The target is a DUF3800 domain-containing protein from Spirochaetae bacterium HGW-Spirochaetae-2.

Target sequence: MDLYFDESGTLTQRYCETNPYFIIAMVRPLDKDKLKRAYKRFIQENLDKLKRLDNGENKMFKDGKFVELKGSQFNREMRQEFVKYFARNNYFQLYYILVDNSLIKPHFCDNTARAFNYIIKLSLKFYFNKGLLPDEDYNLQFDERNEKTETKHFLENYLRTEFLLDQTLTHEIHVQYFDSADNMLVQVADVLANILYAHKRTNAYLREINYLYQNGYLKYVFRFPYNGNHGV

Starting binder sequence: SDYEEKKKLFFDNAKRFLENVKEFDDKFINGDDFDDDEFDEIEKMANELHRIADLLGISFLDLVKEFFKYVESQ

Predicted structure:
Amino acid sequence: MDLYFDESGTLTQRYCETNPYFIIAMVRPLDKDKLKRAYKRFIQENLDKLKRLDNGENKMFKDGKFVELKGSQFNREMRQEFVKYFARNNYFQLYYILVDNSLIKPHFCDNTARAFNYIIKLSLKFYFNKGLLPDEDYNLQFDERNEKTETKHFLENYLRTEFLLDQTLTHEIHVQYFDSADNMLVQVADVLANILYAHKRTNAYLREINYLYQNGYLKYVFRFPYNGNHGV
Amino acid sequence: SDYEEKKKLFFDNAKRFLENVKEFDDKFINGDDFDDDEFDEIEKMANELHRIADLLGISFLDLVKEFFKYVESQ
């Protein structure tokens, strides 16, 4: 099974007043080929709007050519159109990790790469233990900004070691890092992470979030810190 | 034999790893101050387990299956 991850916001207690949340989106394709075709059609149909939203900042376009989606460049209307477009043919499932930065202690984030990896491990262990994800082989795909050269294989070894030894998973788990420009579904995760991030800051997307939940796309929101309120 | 000694080393380190992970999770699951030194120890132990499996020429998954048989026999 392939899982695609990206995040929105900043993992920080120190600046939690201006950065209250950090969000990770995990996309589970149910039909990967159809989801990729939907991505390509969405770009084609919205190319002029996306170029205007990029506004010469070279986040989504370079030398006038489309490179990748960036949720941070979206406005409210494009976020609403994205949800409407992708949430209609049951091509994917969506899981969020929602970190409330005001509830973590000041030094939790001293090494943000390790804190990120720990939060990924906690959420996946929860999903496996609750039967939200089946026991099978996994390939986890991340933006390479979440990798340091020294720690390239650390998350994979961390997950494999813990999950196999404690029987959380009886199959293989692999981790891969990509330039997001080369991975359409990491870009889909980026946009979906940004939508919840924008919602938590503005309260403007309740209809879209409820639609995703009620129609079986949004499967779970794992909240960190984990304080016992995450029971089924 | 050297093979059996390395396997026993793996089994002992696997038990210690599980204990340390449990203690770490009991402490930090609620977002308390993350101790980089304790996490470094978890990283070292995970890497050591994979290094021992490589030295034995056995897949990590297969060696973990042997660990479960060892634990059940104790």

Every structure here, and every gain, loss or tie, is a computational estimate rather than a measurement.

The first round makes four swaps in the binder: L to H at position 18, F to M at 28, F to K at 34 and F to N at 68. By the score, the result is far inferior to the starting design, our initial template. The binder's loop residue F34 lies against the target's F108, R114 and Y118, whereas lysine finds no steady partner. In helices 1 and 3, H18 and N68 both let go of the target's L165, although M28 keeps target Y118 and adds F108. Lost hydrophobic contact is the likely cost, but no one swap can be blamed.

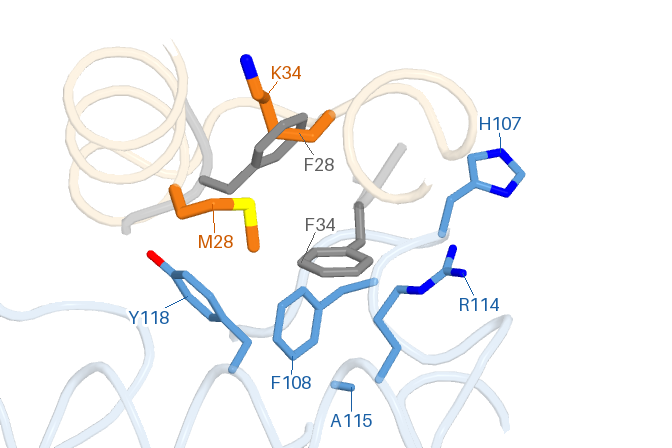
F to K at 34 and F to M at 28 near target F108, R114 and Y118, with old side chains gray, new ones orange and target residues blue. The close-ups each come from a single predicted structure, whose polar contacts are dashed; a bond that most other predictions lack is treated as absent in the text.

Round two tries L to Q at position 18 and E to L at 43. This pair is superior and becomes the template. In helix 1, Q18 trades packing against the target's L165 and D166 for a hydrogen bond to the L165 backbone. In helix 2, position 43 gives up a salt bridge to target R114, and the leucine touches Y158 as well as F154. A nonpolar side chain plausibly suits those two rings better than a carboxylate, though either swap could account for the gain.

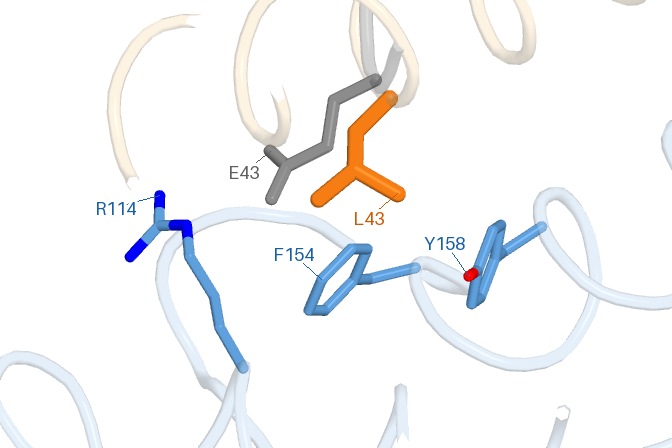
E to L at 43, with target R114, F154 and Y158.

Next come F to A at position 39, D to R at 40, N to Q at 47 and F to L at 67. The score puts this design far below the template. Of the target's R114, Y118 and Y158, all touched by the binder's F39, alanine retains only Y118. R40 finds a salt bridge with target E150, but puts a positive charge beside R114, which the aspartate paired with. Q47 drops the hydrogen bond to target N157, and L67 only grazes L165.

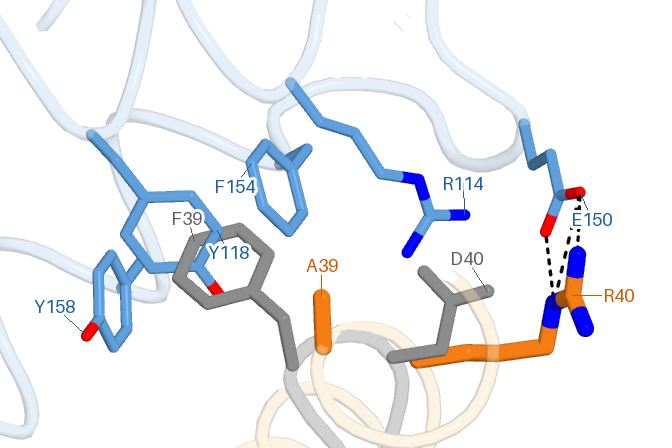
F to A at 39 and D to R at 40, with target R114, Y118, E150 and Y158.

In round four we have V to R at position 21 and G to Q at 31, and the outcome is greatly inferior. In helix 1, R21 forms a salt bridge with the target's E162 but also approaches the like charge of K125. Q31 adds contacts with target I104 and K105, while its loop neighbor D33 loses K105 and its hydrogen bond to the H107 backbone. Perhaps the binder's loop needs glycine's conformational freedom more than extra contacts.

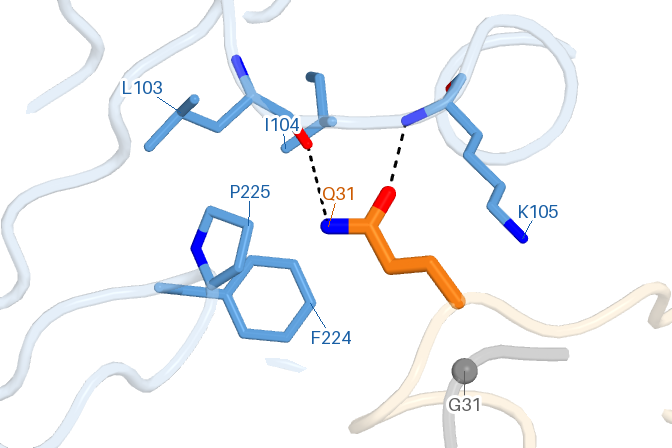
G to Q at 31 near target I104 and K105, with the old binder laid onto the new pose.

Round five combines F to L at position 28, F to M at 39, L to F at 43 and F to V at 60. It is inferior by a wide margin. M39 and F43 each touch more of the target than before, including R114 and Y118. However, L28 no longer reaches target F224, and V60 in helix 3 just brushes L164, where phenylalanine covered R160, T161 and L164. The binder's D33 also disengages. Any benefit in helix 2 seems outweighed by losses on either side.

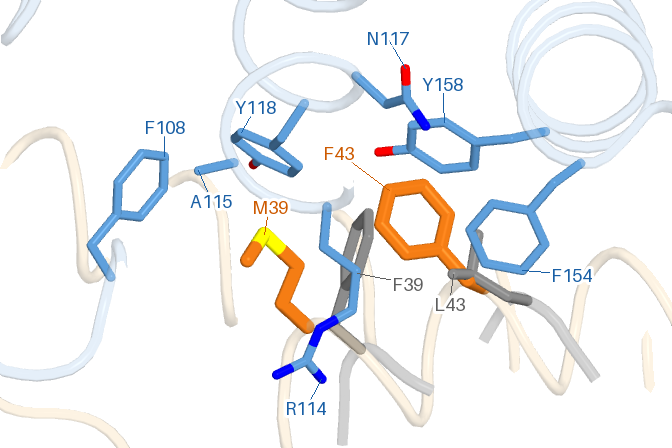
F to M at 39 and L to F at 43, with target F108, R114, Y118, F154 and Y158.

Round six is a single swap, F to Y at position 60, and it is inferior by the score. Tyrosine keeps the target's T161 and L164 and hydrogen-bonds to the T161 backbone, but loses R160. The binder's N47 and H50 both lose target N157. I suspect that making room for the hydroxyl disturbs this area more than the new bond repays.

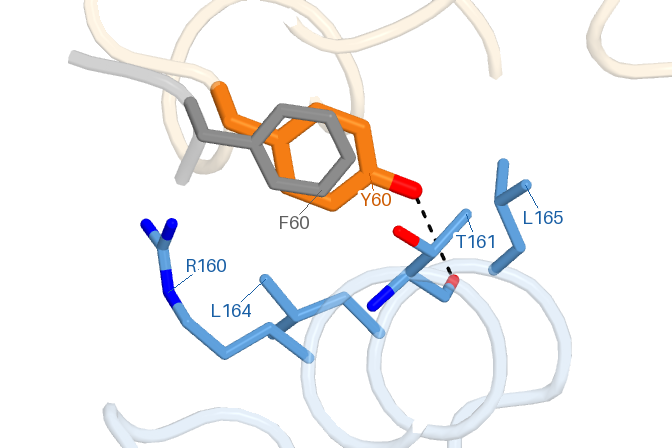
F to Y at 60, with target R160, T161 and L164.

With Q to N at position 18 and F to R at 24, round seven scores as inferior to the template. N18 preserves the hydrogen bond to the target's L165 backbone. The larger change is in the other helix 1 swap: F24 rests against target Y118, which arginine hardly touches. The binder's F28 also slips off F108 and F224, so loosening of this aromatic cluster is a reasonable explanation.

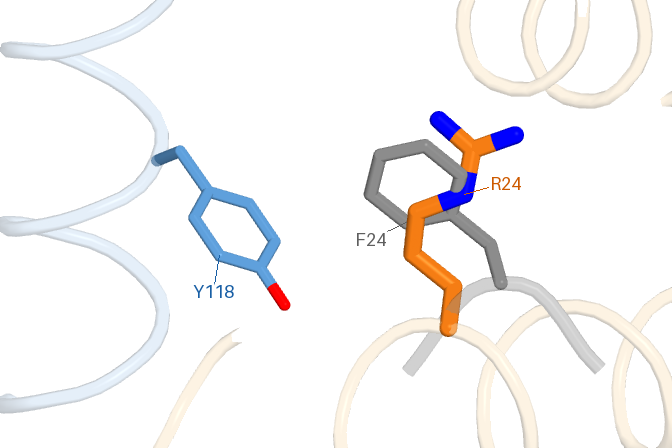
F to R at 24, with target Y118.

Round eight brings A to M at position 14, D to A at 33, L to V at 61 and F to L at 67. The design is far inferior. M14 and V61 keep their target partners, L165 and L164 respectively. The binder's D33 lies along target K105 and H107 and hydrogen-bonds to the H107 backbone, all of which alanine forfeits. L67 again falls short of L165. The loop and helix 3 are thus the likelier sources of trouble.

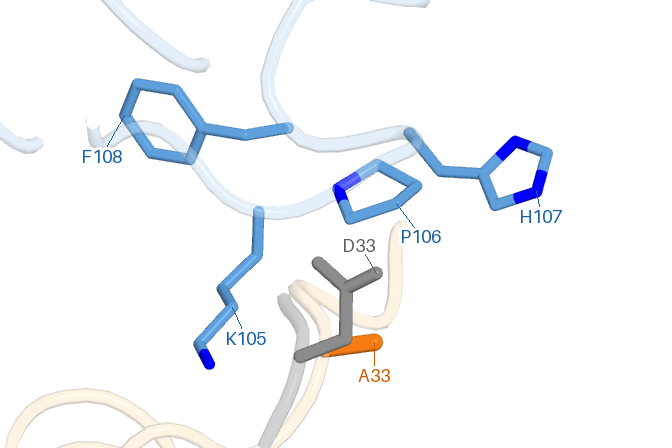
D to A at 33, with target K105, P106 and H107.

Then comes V to P at position 64, alone, which leaves the design greatly inferior. Valine touches the target's L164 and L165, and proline only L164. Proline also lacks the amide hydrogen that a helix needs, so it may distort helix 3. The binder's distant D33 loses its hold on target K105 and H107, which suggests the effect spreads.

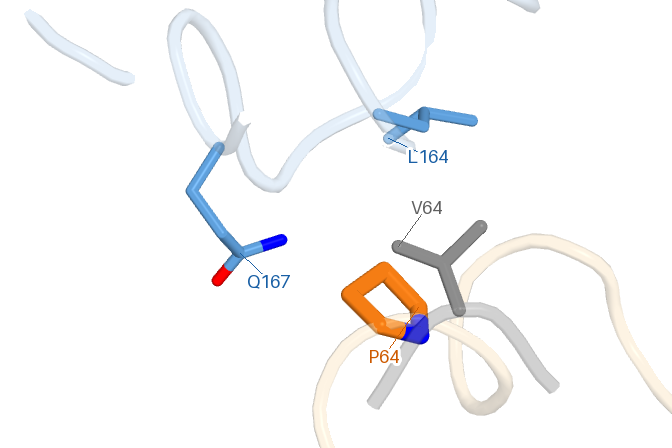
V to P at 64 near target L164 and Q167, with the old binder laid onto the new pose.

Round ten pairs A to E at position 14 with F to Y at 17, both in helix 1. By the score, it is much inferior. E14 still touches the target's L165, but brings a charge against that hydrophobic side chain. F17 spans target T161, E162 and L165, while tyrosine keeps only L165, and the binder's N47 and H50 lose N157. Either the charge or the hydroxyl may be hard to accommodate here.

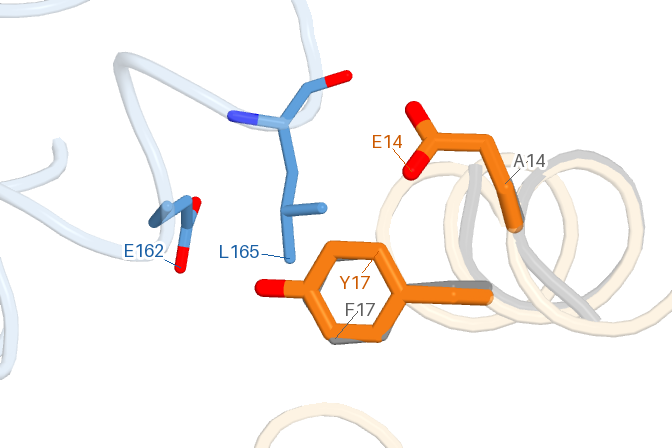
F to Y at 17 and A to E at 14 near target E162 and L165, with the old binder laid onto the new pose.

Round eleven tests I to F at position 29. The swap is superior by the score and is carried forward. In the template, this isoleucine at the end of helix 1 has no steady contact with the target, whereas the longer phenylalanine reaches L122. The binder's I42 also settles against target Y158. As this is the only swap, it earns the credit, probably by extending the hydrophobic interface.

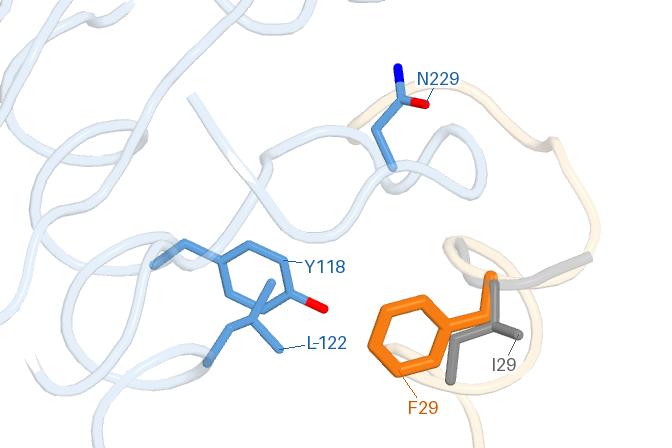
I to F at 29, with target Y118, L122 and N229.

Round twelve makes F to W at position 24 and H to D at 50, with a far inferior result. W24 stays on the target's Y118 and adds a hydrogen bond to it. In helix 2, H50 touches target N157 and R160 and hydrogen-bonds to R160 and T161; aspartate replaces all that with a salt bridge to R160. That may be a poor trade, or tryptophan may be too bulky, and the pair cannot tell us which.

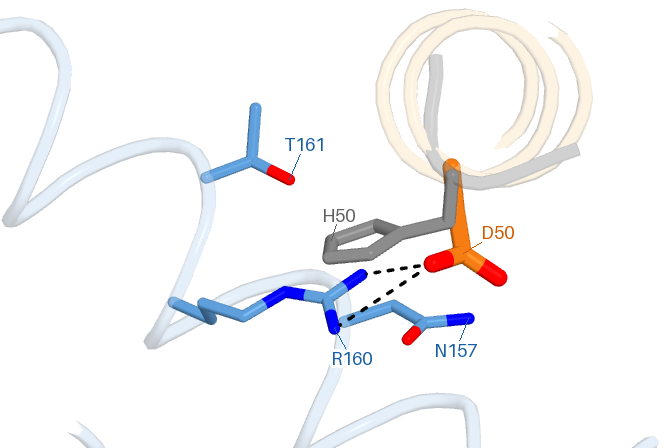
H to D at 50, with target N157, R160 and T161.

The swaps in round thirteen are A to L at position 14, F to M at 29, N to D at 47 and V to A at 64. Together they are inferior to the template. L14 keeps the target's L165, and D47 keeps both F154 and the hydrogen bond to N157. M29, however, fails to hold target L122, and A64 no longer reaches L165. Those two hydrophobic losses offer the simplest explanation.

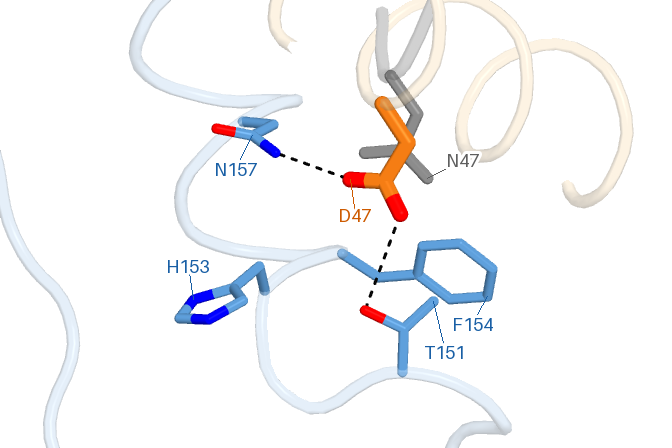
N to D at 47, with target F154 and N157.

Round fourteen takes F to L at position 17, D to S at 33, F to M at 34 and L to F at 43. The score rates it far inferior. L17 loses the target's T161 and E162. In the binder's loop, S33 lacks the aspartate's hydrogen bonds to the backbone of target H107 and F108, and M34 leaves F108 and Y118 altogether. F43 adds target F154, apparently too little to make up for a loosened loop and helix 1.

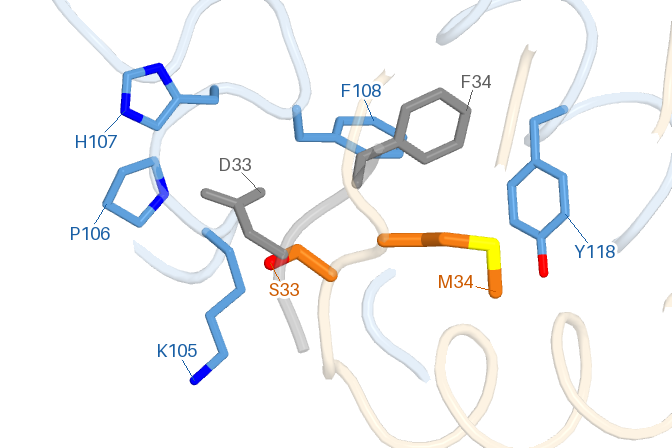
D to S at 33 and F to M at 34, with target K105, H107, F108 and Y118.

In round fifteen the swaps are A to S at position 14, E to K at 19, D to M at 36 and H to Q at 50. This design is superior, and all four enter the template. The binder's D36 sits near the like charge of target D110; methionine removes that repulsion and lies against F108 and R114. Q50 keeps target N157 and the hydrogen bond to R160, though not the one to T161. S14 still touches L165, and position 19 has no steady target contact either way. M36 is the most appealing explanation, but it is not tested alone.

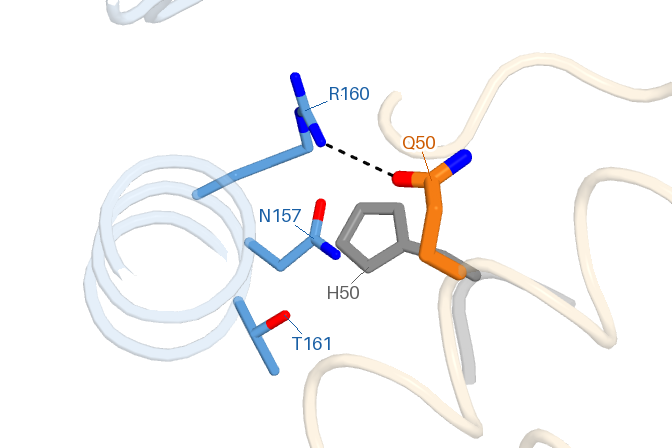
H to Q at 50, with target N157, R160 and T161.

Round sixteen changes only F to I at position 24, and comes out far inferior. Isoleucine makes scant contact with the target's Y118. One helical turn away, the binder's F28 shifts from target F108 and K105 toward L122 and P225, and F34 loses K105. Hydrophobicity alone seems insufficient here: the flat phenyl ring may both meet Y118 and keep its neighbors in place.

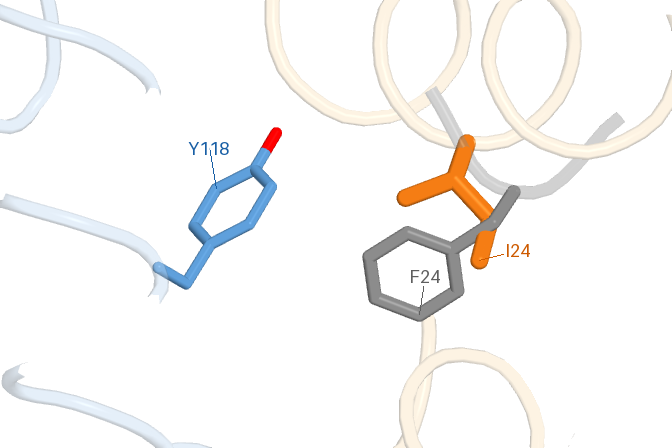
F to I at 24, with target Y118.

F to I at position 29 and V to L at 64 make up round seventeen, which is inferior by the score. I29 loses the target's L122, undoing the contact gained in round eleven. L64 touches the same target residues as valine, L164 and L165. The reversal at 29 could explain the drop, leaving the effect of leucine uncertain.

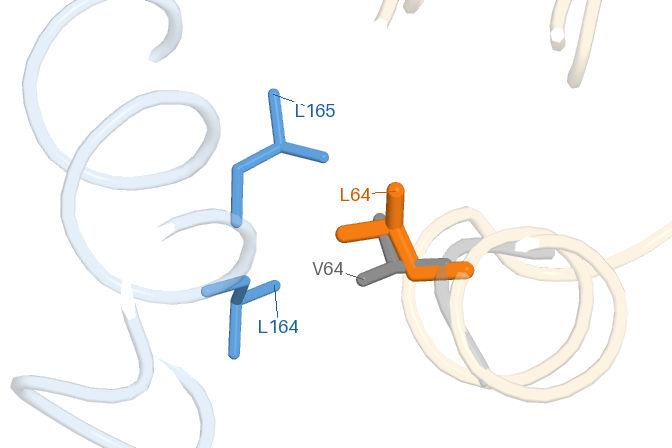
V to L at 64, with target L164 and L165.

Round eighteen tries Q to N at position 50. The score finds it about level with the template, which stays. The shorter amide keeps the target's N157 and the hydrogen bond to R160, and adds one to T161, while the binder's L43 loses R114. Either neutral amide appears to serve, and the extra hydrogen bond brings no evident benefit.

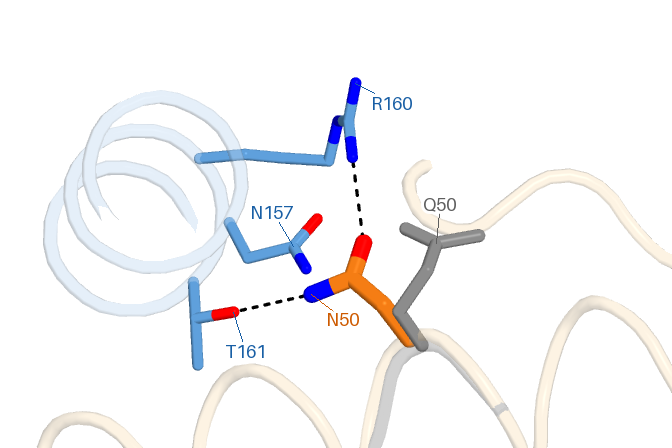
Q to N at 50, with target N157, R160 and T161.

The best design is therefore the template from round fifteen, far superior to the start by the score and with a confidently predicted interface. It carries S14, Q18, K19, F29, M36, L43 and Q50.

Final binder sequence: SDYEEKKKLFFDNSKRFQKNVKEFDDKFFNGDDFDMDEFDEILKMANELQRIADLLGISFLDLVKEFFKYVESQ

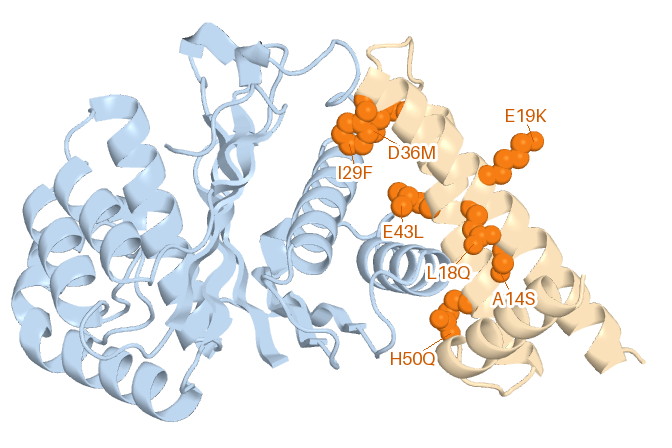
The whole final complex, with the target pale blue, the binder pale orange and side chains that differ from the start as orange spheres.

For this target, the predictions favor broad hydrophobic coverage, much of it from phenylalanine. The binder's F24, F28, F34 and F39 gather around target F108 and Y118, with F29 reaching L122. M36 lies on target F108 and R114, and I42 and L43 on Y158. A second patch, at target T161, L164 and L165, takes the binder's F17, F60, L61, V64, F67 and F68. Single swaps support F24, F29, F60 and V64 directly; the others are inferred from contacts and combined swaps.

The favored polar groups have specific partners: binder Q18 with the target's L165 backbone, D25 with Y118 and K121, D40 with R114, N47 with N157, and a neutral amide at 50 with R160. The predictions argue against isoleucine at 24, tyrosine at 60 and proline in helix 3. Less directly, they discourage shrinking the interface phenylalanines, altering the binder's G31, D33 and F34, or placing like charges beside target R114 and D110. An added hydrogen bond or salt bridge is not enough by itself to improve predicted binding, especially when existing packing is lost.